The target is a Rieske domain-containing protein from Sulfolobaceae.

Target sequence: MRTCLNLTEIPEGDPVKVHAGDQLVVLVRIGRKVWAISPYCPHKGADIWKGDVINEKIRCYLHGYIYDLNTGRPVFVPYPEKYGKWRETGNLVEFPVSEEGEQVCVTISGPSQ

Starting antibody Fv, with heavy (H:) and light (L:) chains each numbered sequentially: VH: EVQLVESGGGLVQPGGSLRLSCAASGFTVSGNYMSWVRQAPGKGLEWVSVILLEFGTKYADSVKGRFTISRHNSKNTLYLQMNSLRAEDTAVYYCARGLVIMDVWGQGTTVTVSS VL: DIVMTQSPSFLSASVGDRVTITCRASQGIDDDLAWYQQKPGKAPKLLIYAADTLESGVPSRFSGSGSGTEFTLTISSLQPEDFATYYCQQILLADPATFGQGTKLEIK

Modelled complex:
Amino acid sequence: MRTCLNLTEIPEGDPVKVHAGDQLVVLVRIGRKVWAISPYCPHKGADIWKGDVINEKIRCYLHGYIYDLNTGRPVFVPYPEKYGKWRETGNLVEFPVSEEGEQVCVTISGPSQ
Amino acid sequence: EVQLVESGGGLVQPGGSLRLSCAASGFTVSGNYMSWVRQAPGKGLEWVSVILLEFGTKYADSVKGRFTISRHNSKNTLYLQMNSLRAEDTAVYYCARGLVIMDVWGQGTTVTVSS
Amino acid sequence: DIVMTQSPSFLSASVGDRVTITCRASQGIDDDLAWYQQKPGKAPKLLIYAADTLESGVPSRFSGSGSGTEFTLTISSLQPEDFATYYCQQILLADPATFGQGTKLEIK
């Protein structure tokens, strides 16, 4: 499934939800850079679009995990390793984004891919 | 050894101001979420504020616009600037390490607001 | 906001007793619950997080259980140093963080 938006339709620094078919995707824009990610925090599935974006990182509002938008990897886990299984997190699930003129397009490789 | 030590509490009149300090040792304030939690006499715990690394600050509605959380990285110290103080701000103020789970607490500093 | 309600508010017990304190959340919070112990004139101390996991250095007589909206803290054999006030805290939402009203455990 593929969806395209004008770059100007994506707010600077504020995550937004969009539909790509029947699937939700969260977009983040900083300048001309755009990331497309799954709507759910890898830690416990919180709504990632409610988080904050600074310096190409996104912070989940719930437990405060911070992820690098470029790699999807956690860059700050606010709980020491003694918290074991409860603190575990995966990476952000990221989707391909292409710049096509004045638009950016997101491709979701799901069952229809 | 991980430790937090609050200071700066005292007696102040309504409408007055006070700045609380929290000196940290055994870890860096700049690398952690840091919170203030207060406890009125004979009452339970009330979250007041948190500083979220580079992501800014959050406040309880009861203190928004009056209190400011801040830090000084080279002094490894957290602050709470309290302005326009009210009688209901009377409490023991604790600093704590953490956002939701608060695993290190100071011993508290007492603020009394009375006319 | 998530309202946390503890019961009982006061509990009187003897050394050696098994005691149970209950905490209810106004909405489902999965296993996102912590328990704190506070002795008079002292700061709170984290006992349990993630509903059932003991913080380092906490004696094994303490245990936690529950998920969703109902949680318990159990002390299997009460010791003299366990007379304190106990607080639950939902750790699902940081803004605002919310605590139960407390349960004071007194010597009988």
């Amino acid at each position: 499934m593929r969806t395209c938006l004008n770059l100007t339709e994506i707010p600077e620094g504020d995550p937004v939800k969009v539909h790509a078919g029947d699937q939700l995707v969260v977009l983040v824009r900083i300048g001309r850079k755009v990331w497309a990610i799954s709507p759910y925090c890898p830690h416990k599935g919180a709504d990632i679009w409610k988080g904050d974006v600074i310096n190409e990182k996104i912070r989940c509002y719930l437990h405060g995990y911070i992820y690098d938008l470029n790699t999807g990897r956690p860059v700050f886990v606010p709980y020491p390793e003694k918290y074991g299984k409860w603190r575990e997190t995966g990476n952000l699930v990221e989707f391909p984004v292409s710049e096509e003129g004045e638009q950016v397009c997101v491709t979701i490789s799901g069952p229809s891919q | 050894e991980v430790q937090l030590v609050e200071s700066g509490g005292g007696l102040v009149q309504p409408g007055g101001s006070l700045r609380l300090s929290c000196a940290a040792s055994g870890f860096t304030v700049s690398g952690n979420y840091m919170s203030w939690v207060r406890q009125a006499p004979g009452k339970g715990l009330e979250w007041v504020s948190v500083i979220l690394l580079e992501f800014g600050t959050k406040y309880a509605d009861s203190v928004k616009g009056r209190f400011t959380i801040s830090r000084h990285n080279s002094k490894n110290t957290l602050y709470l600037q309290m302005n326009s103080l009210r009688a209901e701000d009377t409490a023991v103020y604790y600093c704590a390490r953490g956002l939701v789970i608060m695993d290190v607490w100071g011993q508290g500093t007492t603020v009394t607001v009375s006319s | 906001d998530i309202v946390m309600t503890q019961s009982p508010s006061f509990l009187s017990a003897s050394v050696g007793d098994r005691v149970t304190i209950t905490c209810r959340a106004s909405q489902g919070i999965d296993d996102d619950l912590a328990w704190y112990q506070q002795k008079p004139g002292k700061a709170p101390k984290l006992l349990i997080y993630a509903a059932d996991t003991l913080e380092s250095g906490v004696p094994s007589r303490f245990s936690g259980s529950g998920s969703g909206t109902e949680f318990t803290l159990t002390i299997s054999s009460l010791q003299p140093e366990d007379f304190a006030t106990y607080y639950c805290q939902q750790i699902l939402l940081a803004d605002p963080a919310t605590f139960g009203q407390g349960t004071k455990l007194e010597i009988k």

All structures and binding effects here are predicted by computer, not measured.

## Mutant 1: H:L52I

H:L52I appears detrimental to predicted binding. In CDR-H2, H:Leu52 only grazes the target's Arg59 (target residues carry no prefix), yet with isoleucine the complex cannot be modelled reliably. So slight a contact hardly explains this, though branching nearer the backbone may disturb the loop.

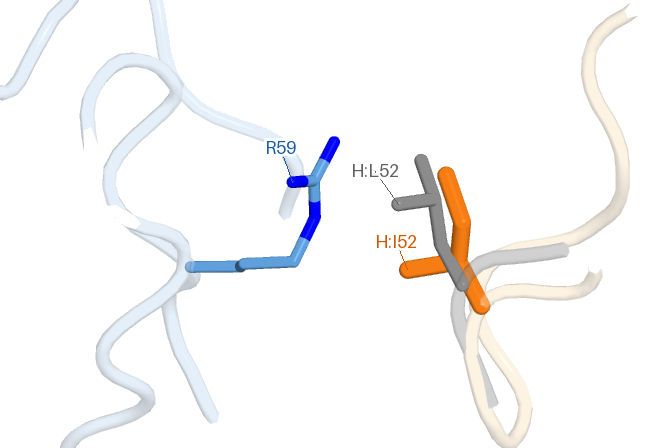
H:L52I beside target Arg59, with the old side chain gray, the new one orange and the target blue. The close-ups each come from a single predicted structure, whose polar contacts are dashed; only those that persist from model to model count as bonds in the text.

## Mutant 2: H:F55I

By the model's reckoning, H:F55I is a weaker binder than the parent sequence, the best design so far. H:Phe55 in CDR-H2 lies across Asp52, Val53, Ile54, Lys57, Arg59 and Ile66. Isoleucine reaches only Ile54, Arg59 and Ile66, and neighboring H:Glu54 loses its hydrogen bond to Asn55.

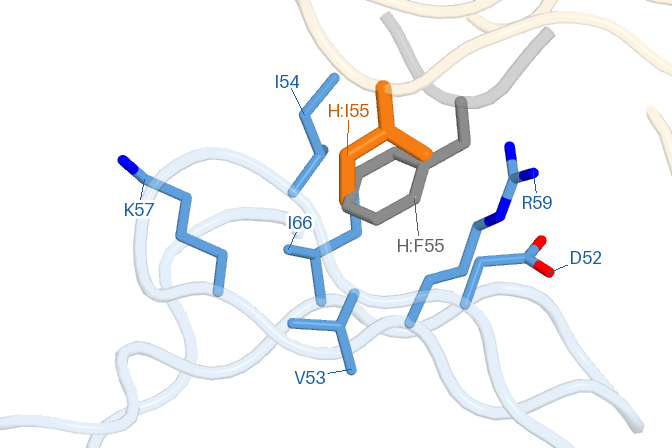
H:F55I with target Asp52, Val53, Ile54, Lys57, Arg59 and Ile66.

## Mutant 3: H:F55L

H:F55L, compared with the parent sequence, is predicted to reduce affinity. Leucine keeps just Ile54 and Ile66, and a new contact between L:Leu92 and His63 does not compensate. Both aliphatic replacements fall short, suggesting that these target strands need the broad face of a ring.

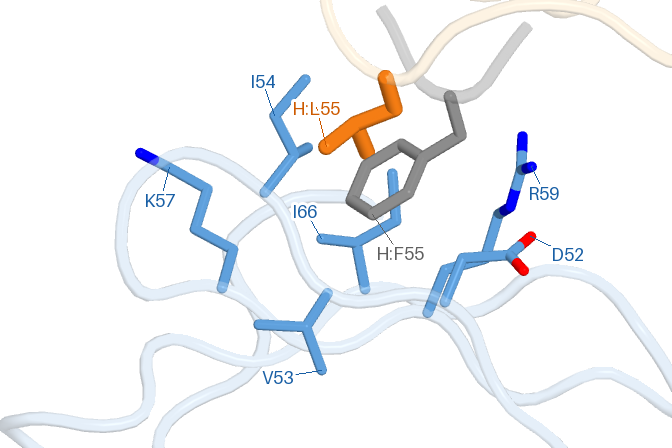
H:F55L with target Asp52, Val53, Ile54, Lys57, Arg59 and Ile66.

## Mutant 4: L:I91L

In the L:I91L variant, predicted recognition of the target is essentially intact. This CDR-L3 position trades contact with Trp86 for a backbone hydrogen bond to His63. The salt bridges from H:Asp103 to Lys82 and L:Asp30 to Lys44 disappear at no evident net cost. With nothing gained overall, the parent sequence stays.

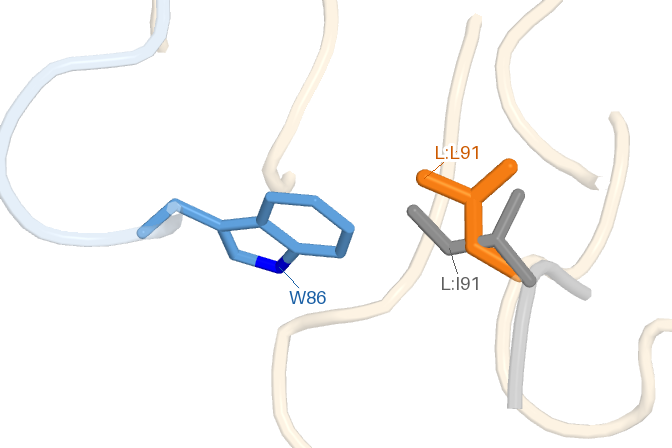
L:I91L beside target Trp86.

## Mutant 5: H:E54L/H:F55W

Per the model, binding after H:E54L/H:F55W moves sharply downward, and no dependable complex emerges. Leucine can form neither H:Glu54's hydrogen bond to Asn55 nor its salt bridge with Lys57, while tryptophan may be too bulky for the phenylalanine's site. Either mutation could be responsible.

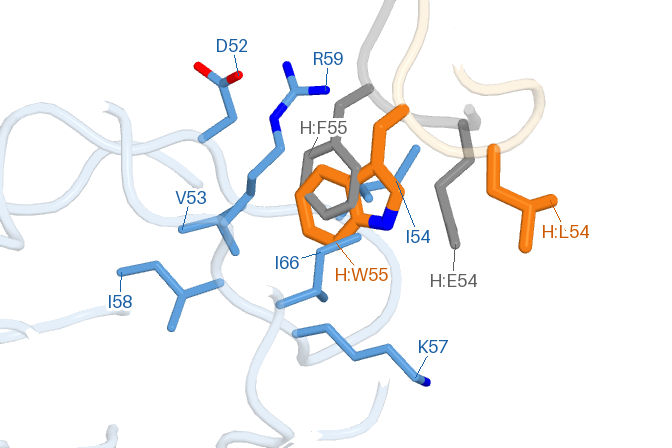
H:E54L/H:F55W with target Asp52, Val53, Ile54, Lys57, Ile58, Arg59 and Ile66.

## Mutant 6: H:G31Y/L:L92N

H:G31Y/L:L92N appears inconsequential for predicted binding and is not kept. Tyrosine in CDR-H1 merely brushes Phe76, as glycine did, and asparagine in CDR-L3 rests against Leu62, as leucine did. Both positions seem to have some latitude.

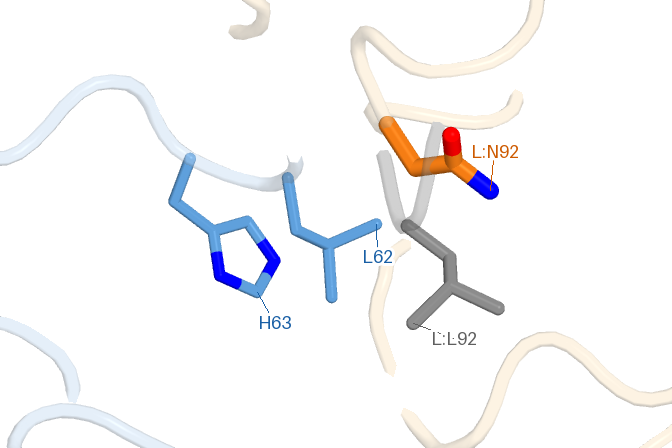
L:L92N beside target Leu62 and His63.

## Mutant 7: L:E55I

The L:E55I variant is modelled as about as good a binder as the parent sequence. CDR-L2 gives up a salt bridge with Lys82 for nonpolar contact with Tyr83, while L:Tyr49 gains a hydrogen bond to the Tyr83 backbone and touches Trp86. The exchange looks even, and the glutamate stays.

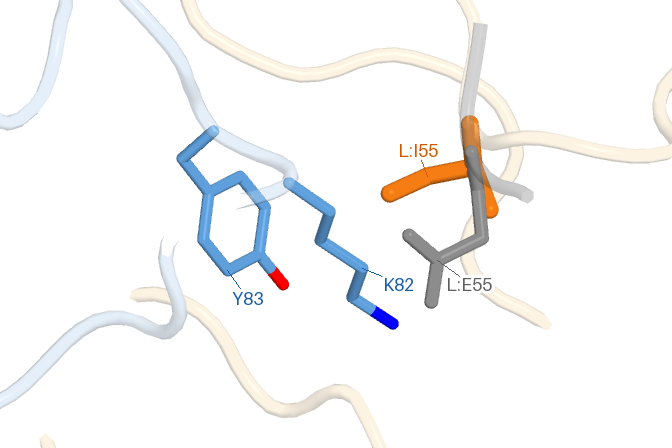
L:E55I beside target Lys82 and Tyr83.

## Mutant 8: H:Y33G

H:Y33G is predicted to lower affinity relative to the parent sequence. H:Tyr33 in CDR-H1 hydrogen bonds to the Gly64 backbone and nestles against Gly64, Phe76 and Pro78. Glycine has no side chain for either job, which probably explains why the binder's placement becomes uncertain.

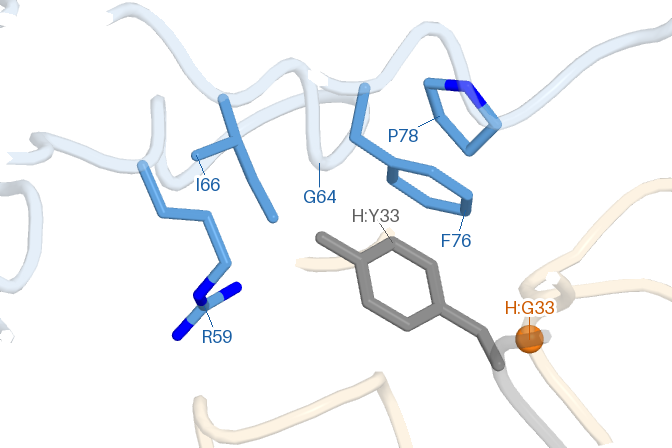
H:Y33G with target Arg59, Gly64, Ile66, Phe76 and Pro78.

## Mutant 9: H:L52F

In the H:L52F variant, predicted recognition is much poorer, with no trustworthy binding geometry. Leucine's marginal contact with Arg59 again says little. Since both isoleucine and phenylalanine fare badly, its particular shape may support CDR-H2.

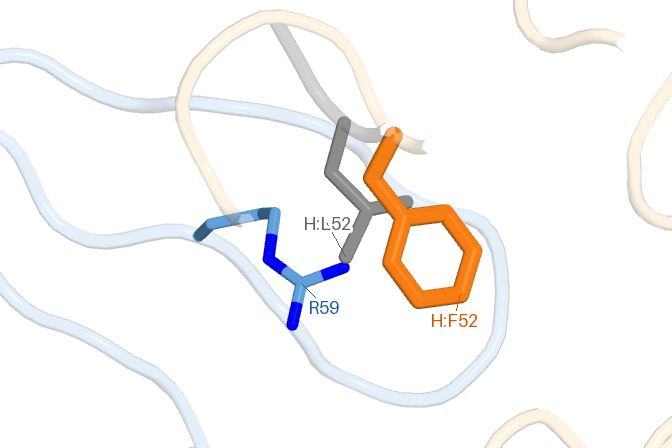
H:L52F beside target Arg59.

## Mutant 10: H:L99G

Per the model, binding after H:L99G moves upward. H:Leu99 in CDR-H3 only skims Gly64, and glycine makes no lasting contact. The gains lie in the light chain: L:Asp31 hydrogen bonds to Trp86, and L:Leu92 and L:Leu93 meet His63, although L:Tyr49 loses its hydrogen bond to the Lys82 backbone. Removing bulk may let the Fv settle more snugly. This mutant becomes the parent sequence.

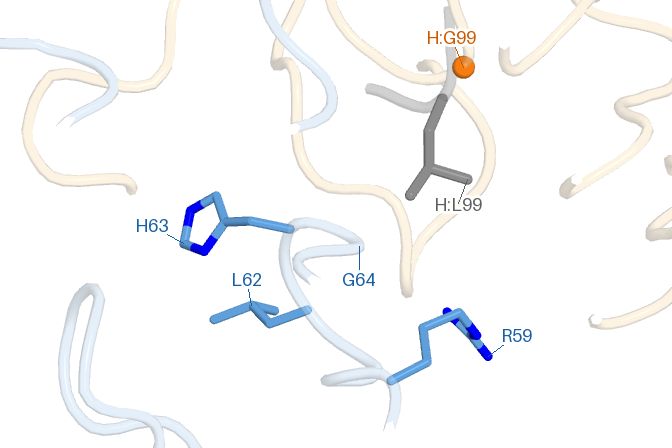
H:L99G with target Arg59, Leu62, His63 and Gly64.

## Mutant 11: H:Y33R/L:Y49P

H:Y33R/L:Y49P appears highly detrimental to predicted binding, leaving no credible model of the complex. Arginine puts a flexible, charged chain where H:Tyr33 fitted against Gly64, Phe76 and Pro78. Proline removes the framework ring that leaned on Tyr83 and may distort the backbone. Their effects cannot be separated.

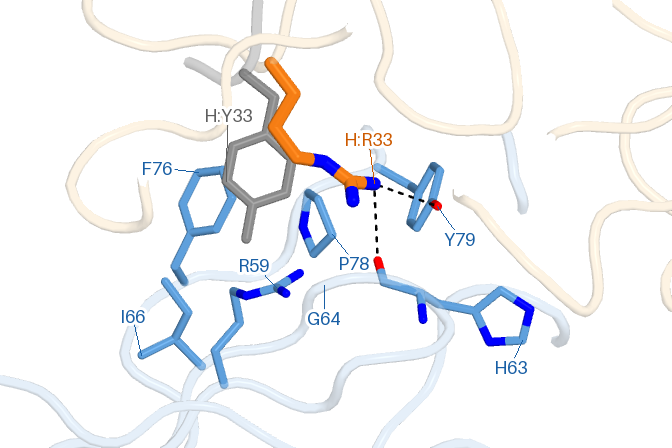
H:Y33R with target Arg59, His63, Gly64, Ile66, Phe76, Pro78 and Tyr79.

## Mutant 12: H:F55I/L:D31E

By the model's reckoning, H:F55I/L:D31E binds far more weakly than the parent sequence. Of the phenylalanine's broad patch, isoleucine covers only Ile54. CDR-H2 gains backbone hydrogen bonds to Arg59, but H:Glu54 lets go of Asn55 and Lys57. In CDR-L1, the longer glutamate keeps the salt bridge with Lys44 but loses Trp86. H:F55I was already unfavorable alone, while L:D31E's share is uncertain.

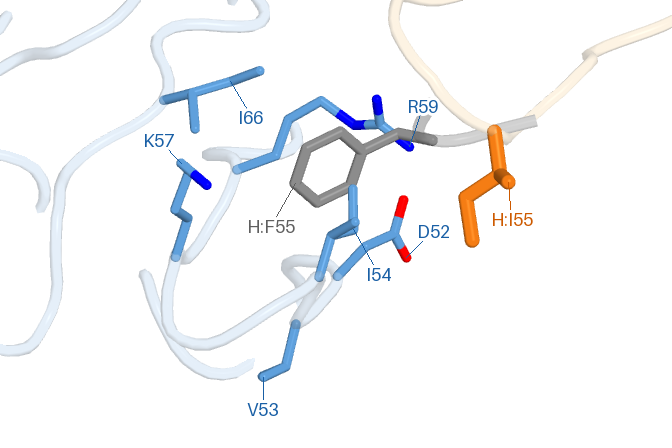
H:F55I with target Asp52, Val53, Ile54, Lys57, Arg59 and Ile66.

## Mutant 13: H:I101P/L:D95Y

H:I101P/L:D95Y, compared with the parent sequence, is predicted to enhance affinity. Proline in CDR-H3 keeps isoleucine's contacts with Tyr79 and Tyr83 but not Trp86, and position 95 in CDR-L3 has no persistent target contact before or after. L:Tyr49 regains the Lys82 backbone, while H:Val100 eases off Tyr79, and L:Asp30 and L:Asp32 lose their salt bridges with Lys44.

These contacts do not account for the gain. Proline may stiffen its loop, but neither mutation is tested alone. Both enter the parent sequence.

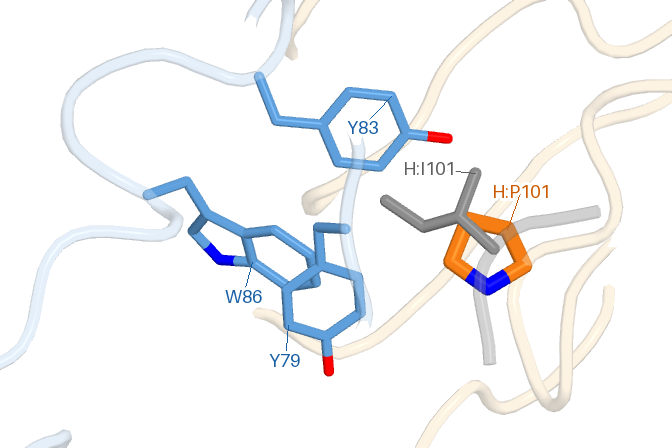
H:I101P beside target Tyr79, Tyr83 and Trp86.

## Mutant 14: H:K58R/H:V100G

In the H:K58R/H:V100G variant, predicted recognition is poorer. Arginine in CDR-H2 adds a salt bridge with Asp52 but, like lysine, holds a positive charge near Arg59. Position 100 hardly reaches Tyr79 with either side chain. The contacts leave the decline unexplained, although another glycine could make CDR-H3 too floppy.

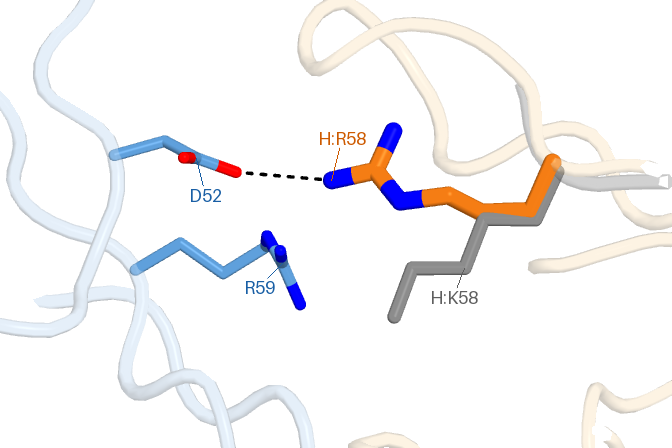
H:K58R beside target Asp52 and Arg59.

## Mutant 15: L:A94M

Per the model, binding after L:A94M moves downward. In the parent sequence, L:Ala94 of CDR-L3 sits against Tyr61 and Leu62, forming backbone-to-backbone hydrogen bonds with both. Methionine still touches them but loses those bonds, perhaps because its bulk holds the backbones apart.

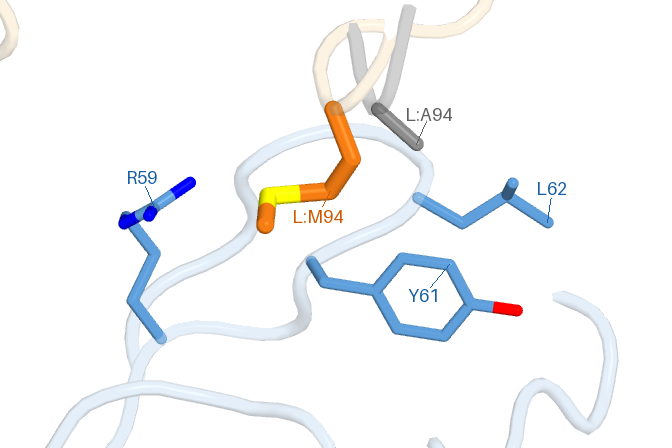
L:A94M with target Arg59, Tyr61 and Leu62.

## Mutant 16: L:L92W/L:L93I

L:L92W/L:L93I appears strongly detrimental to predicted binding. Tryptophan retains the contacts with Leu62 and His63, but isoleucine loses both His63 and the backbone hydrogen bond to Leu62. L:Ala94 also releases Tyr61, and L:Asp31 loses its bond to Trp86. Restored salt bridges with Lys44 do not compensate, suggesting that the fit of CDR-L3 matters more.

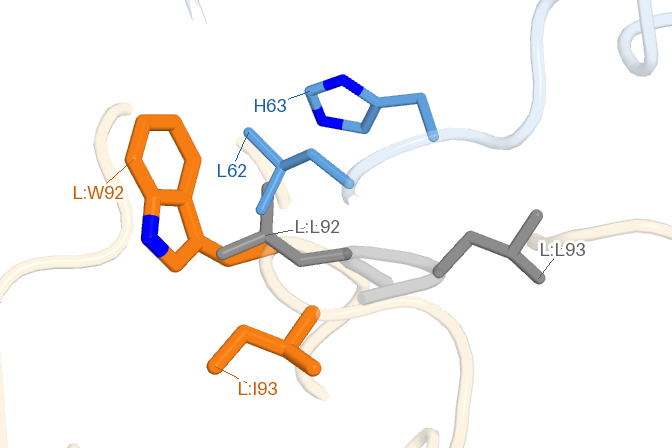
L:L92W/L:L93I beside target Leu62 and His63, with the old binder overlaid on the new pose.

## Mutant 17: L:Y49L/L:L93W

The model rates L:Y49L/L:L93W a much weaker binder than the parent sequence. Leucine still touches Tyr83 but lacks tyrosine's hydrogen bond to the Lys82 backbone. Tryptophan preserves position 93's contacts with Leu62 and His63, yet L:Leu92 loses His63 and L:Ala94 loses its backbone bond to Tyr61. The large ring may displace its neighbors, though either mutation could contribute.

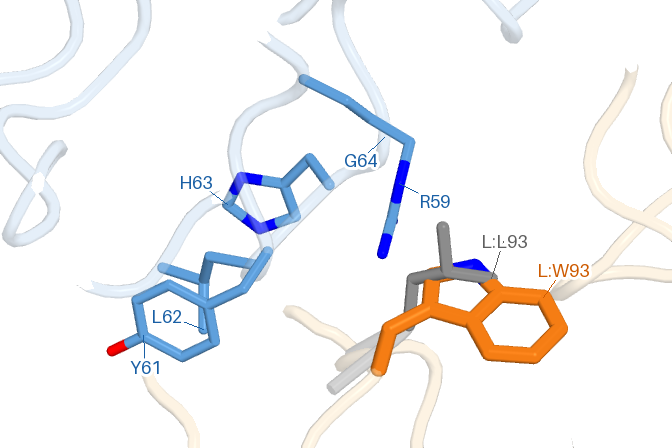
L:L93W with target Arg59, Tyr61, Leu62, His63 and Gly64.

## Mutant 18: L:A94S

L:A94S is predicted to reduce affinity relative to the parent sequence. Serine holds on to Tyr61 but loses both the backbone bond and the packing with Leu62. Taken with the methionine result, this suggests a site suited to something both small and nonpolar.

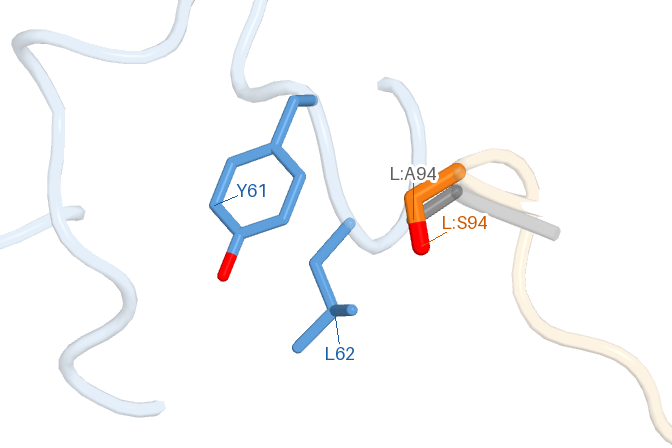
L:A94S beside target Tyr61 and Leu62.

## What the target wants

The best design is mutant 13, carrying H:L99G/H:I101P/L:D95Y. It is predicted to bind far better than the starting Fv, with moderate confidence in the modelled interface.

Final sequence: VH: EVQLVESGGGLVQPGGSLRLSCAASGFTVSGNYMSWVRQAPGKGLEWVSVILLEFGTKYADSVKGRFTISRHNSKNTLYLQMNSLRAEDTAVYYCARGGVPMDVWGQGTTVTVSS VL: DIVMTQSPSFLSASVGDRVTITCRASQGIDDDLAWYQQKPGKAPKLLIYAADTLESGVPSRFSGSGSGTEFTLTISSLQPEDFATYYCQQILLAYPATFGQGTKLEIK

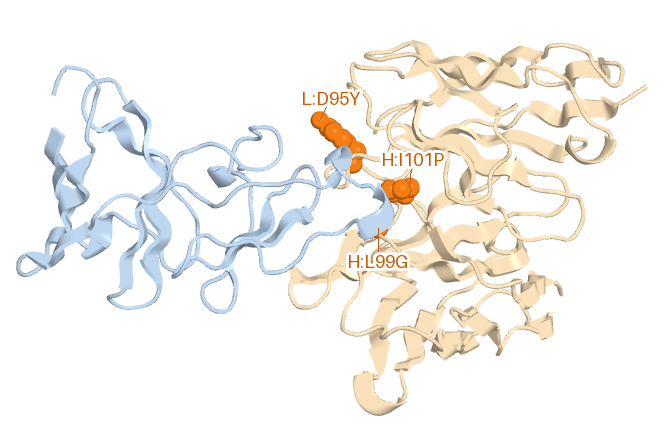
The final complex, with the target pale blue, the binder pale orange and side chains that differ from the start as orange spheres.

The predictions favor aromatic anchors on the heavy chain: phenylalanine at H:55 across the strands around Ile54 and Ile66, and tyrosine at H:33 against Gly64, Phe76 and Pro78. They also favor keeping H:Leu52, despite its minimal contact. In CDR-H3 they prefer glycine at H:99, and proline at H:101 in combination with L:Tyr95.

On the light chain, they favor a close backbone fit to Tyr61 and Leu62, supplied by L:Leu93 and the small, nonpolar L:Ala94. The best design also keeps L:Tyr49 against Lys82 and Tyr83, and the acidic H:Glu54 and L:Asp31 facing Lys57 and Lys44, though none is varied alone. Other salt bridges with Lys44 and Lys82 seem negotiable.

The models argue against shrinking the aromatic anchors, crowding CDR-L3 at positions 93 and 94, or counting on an extra salt bridge to make up for a poorer fit.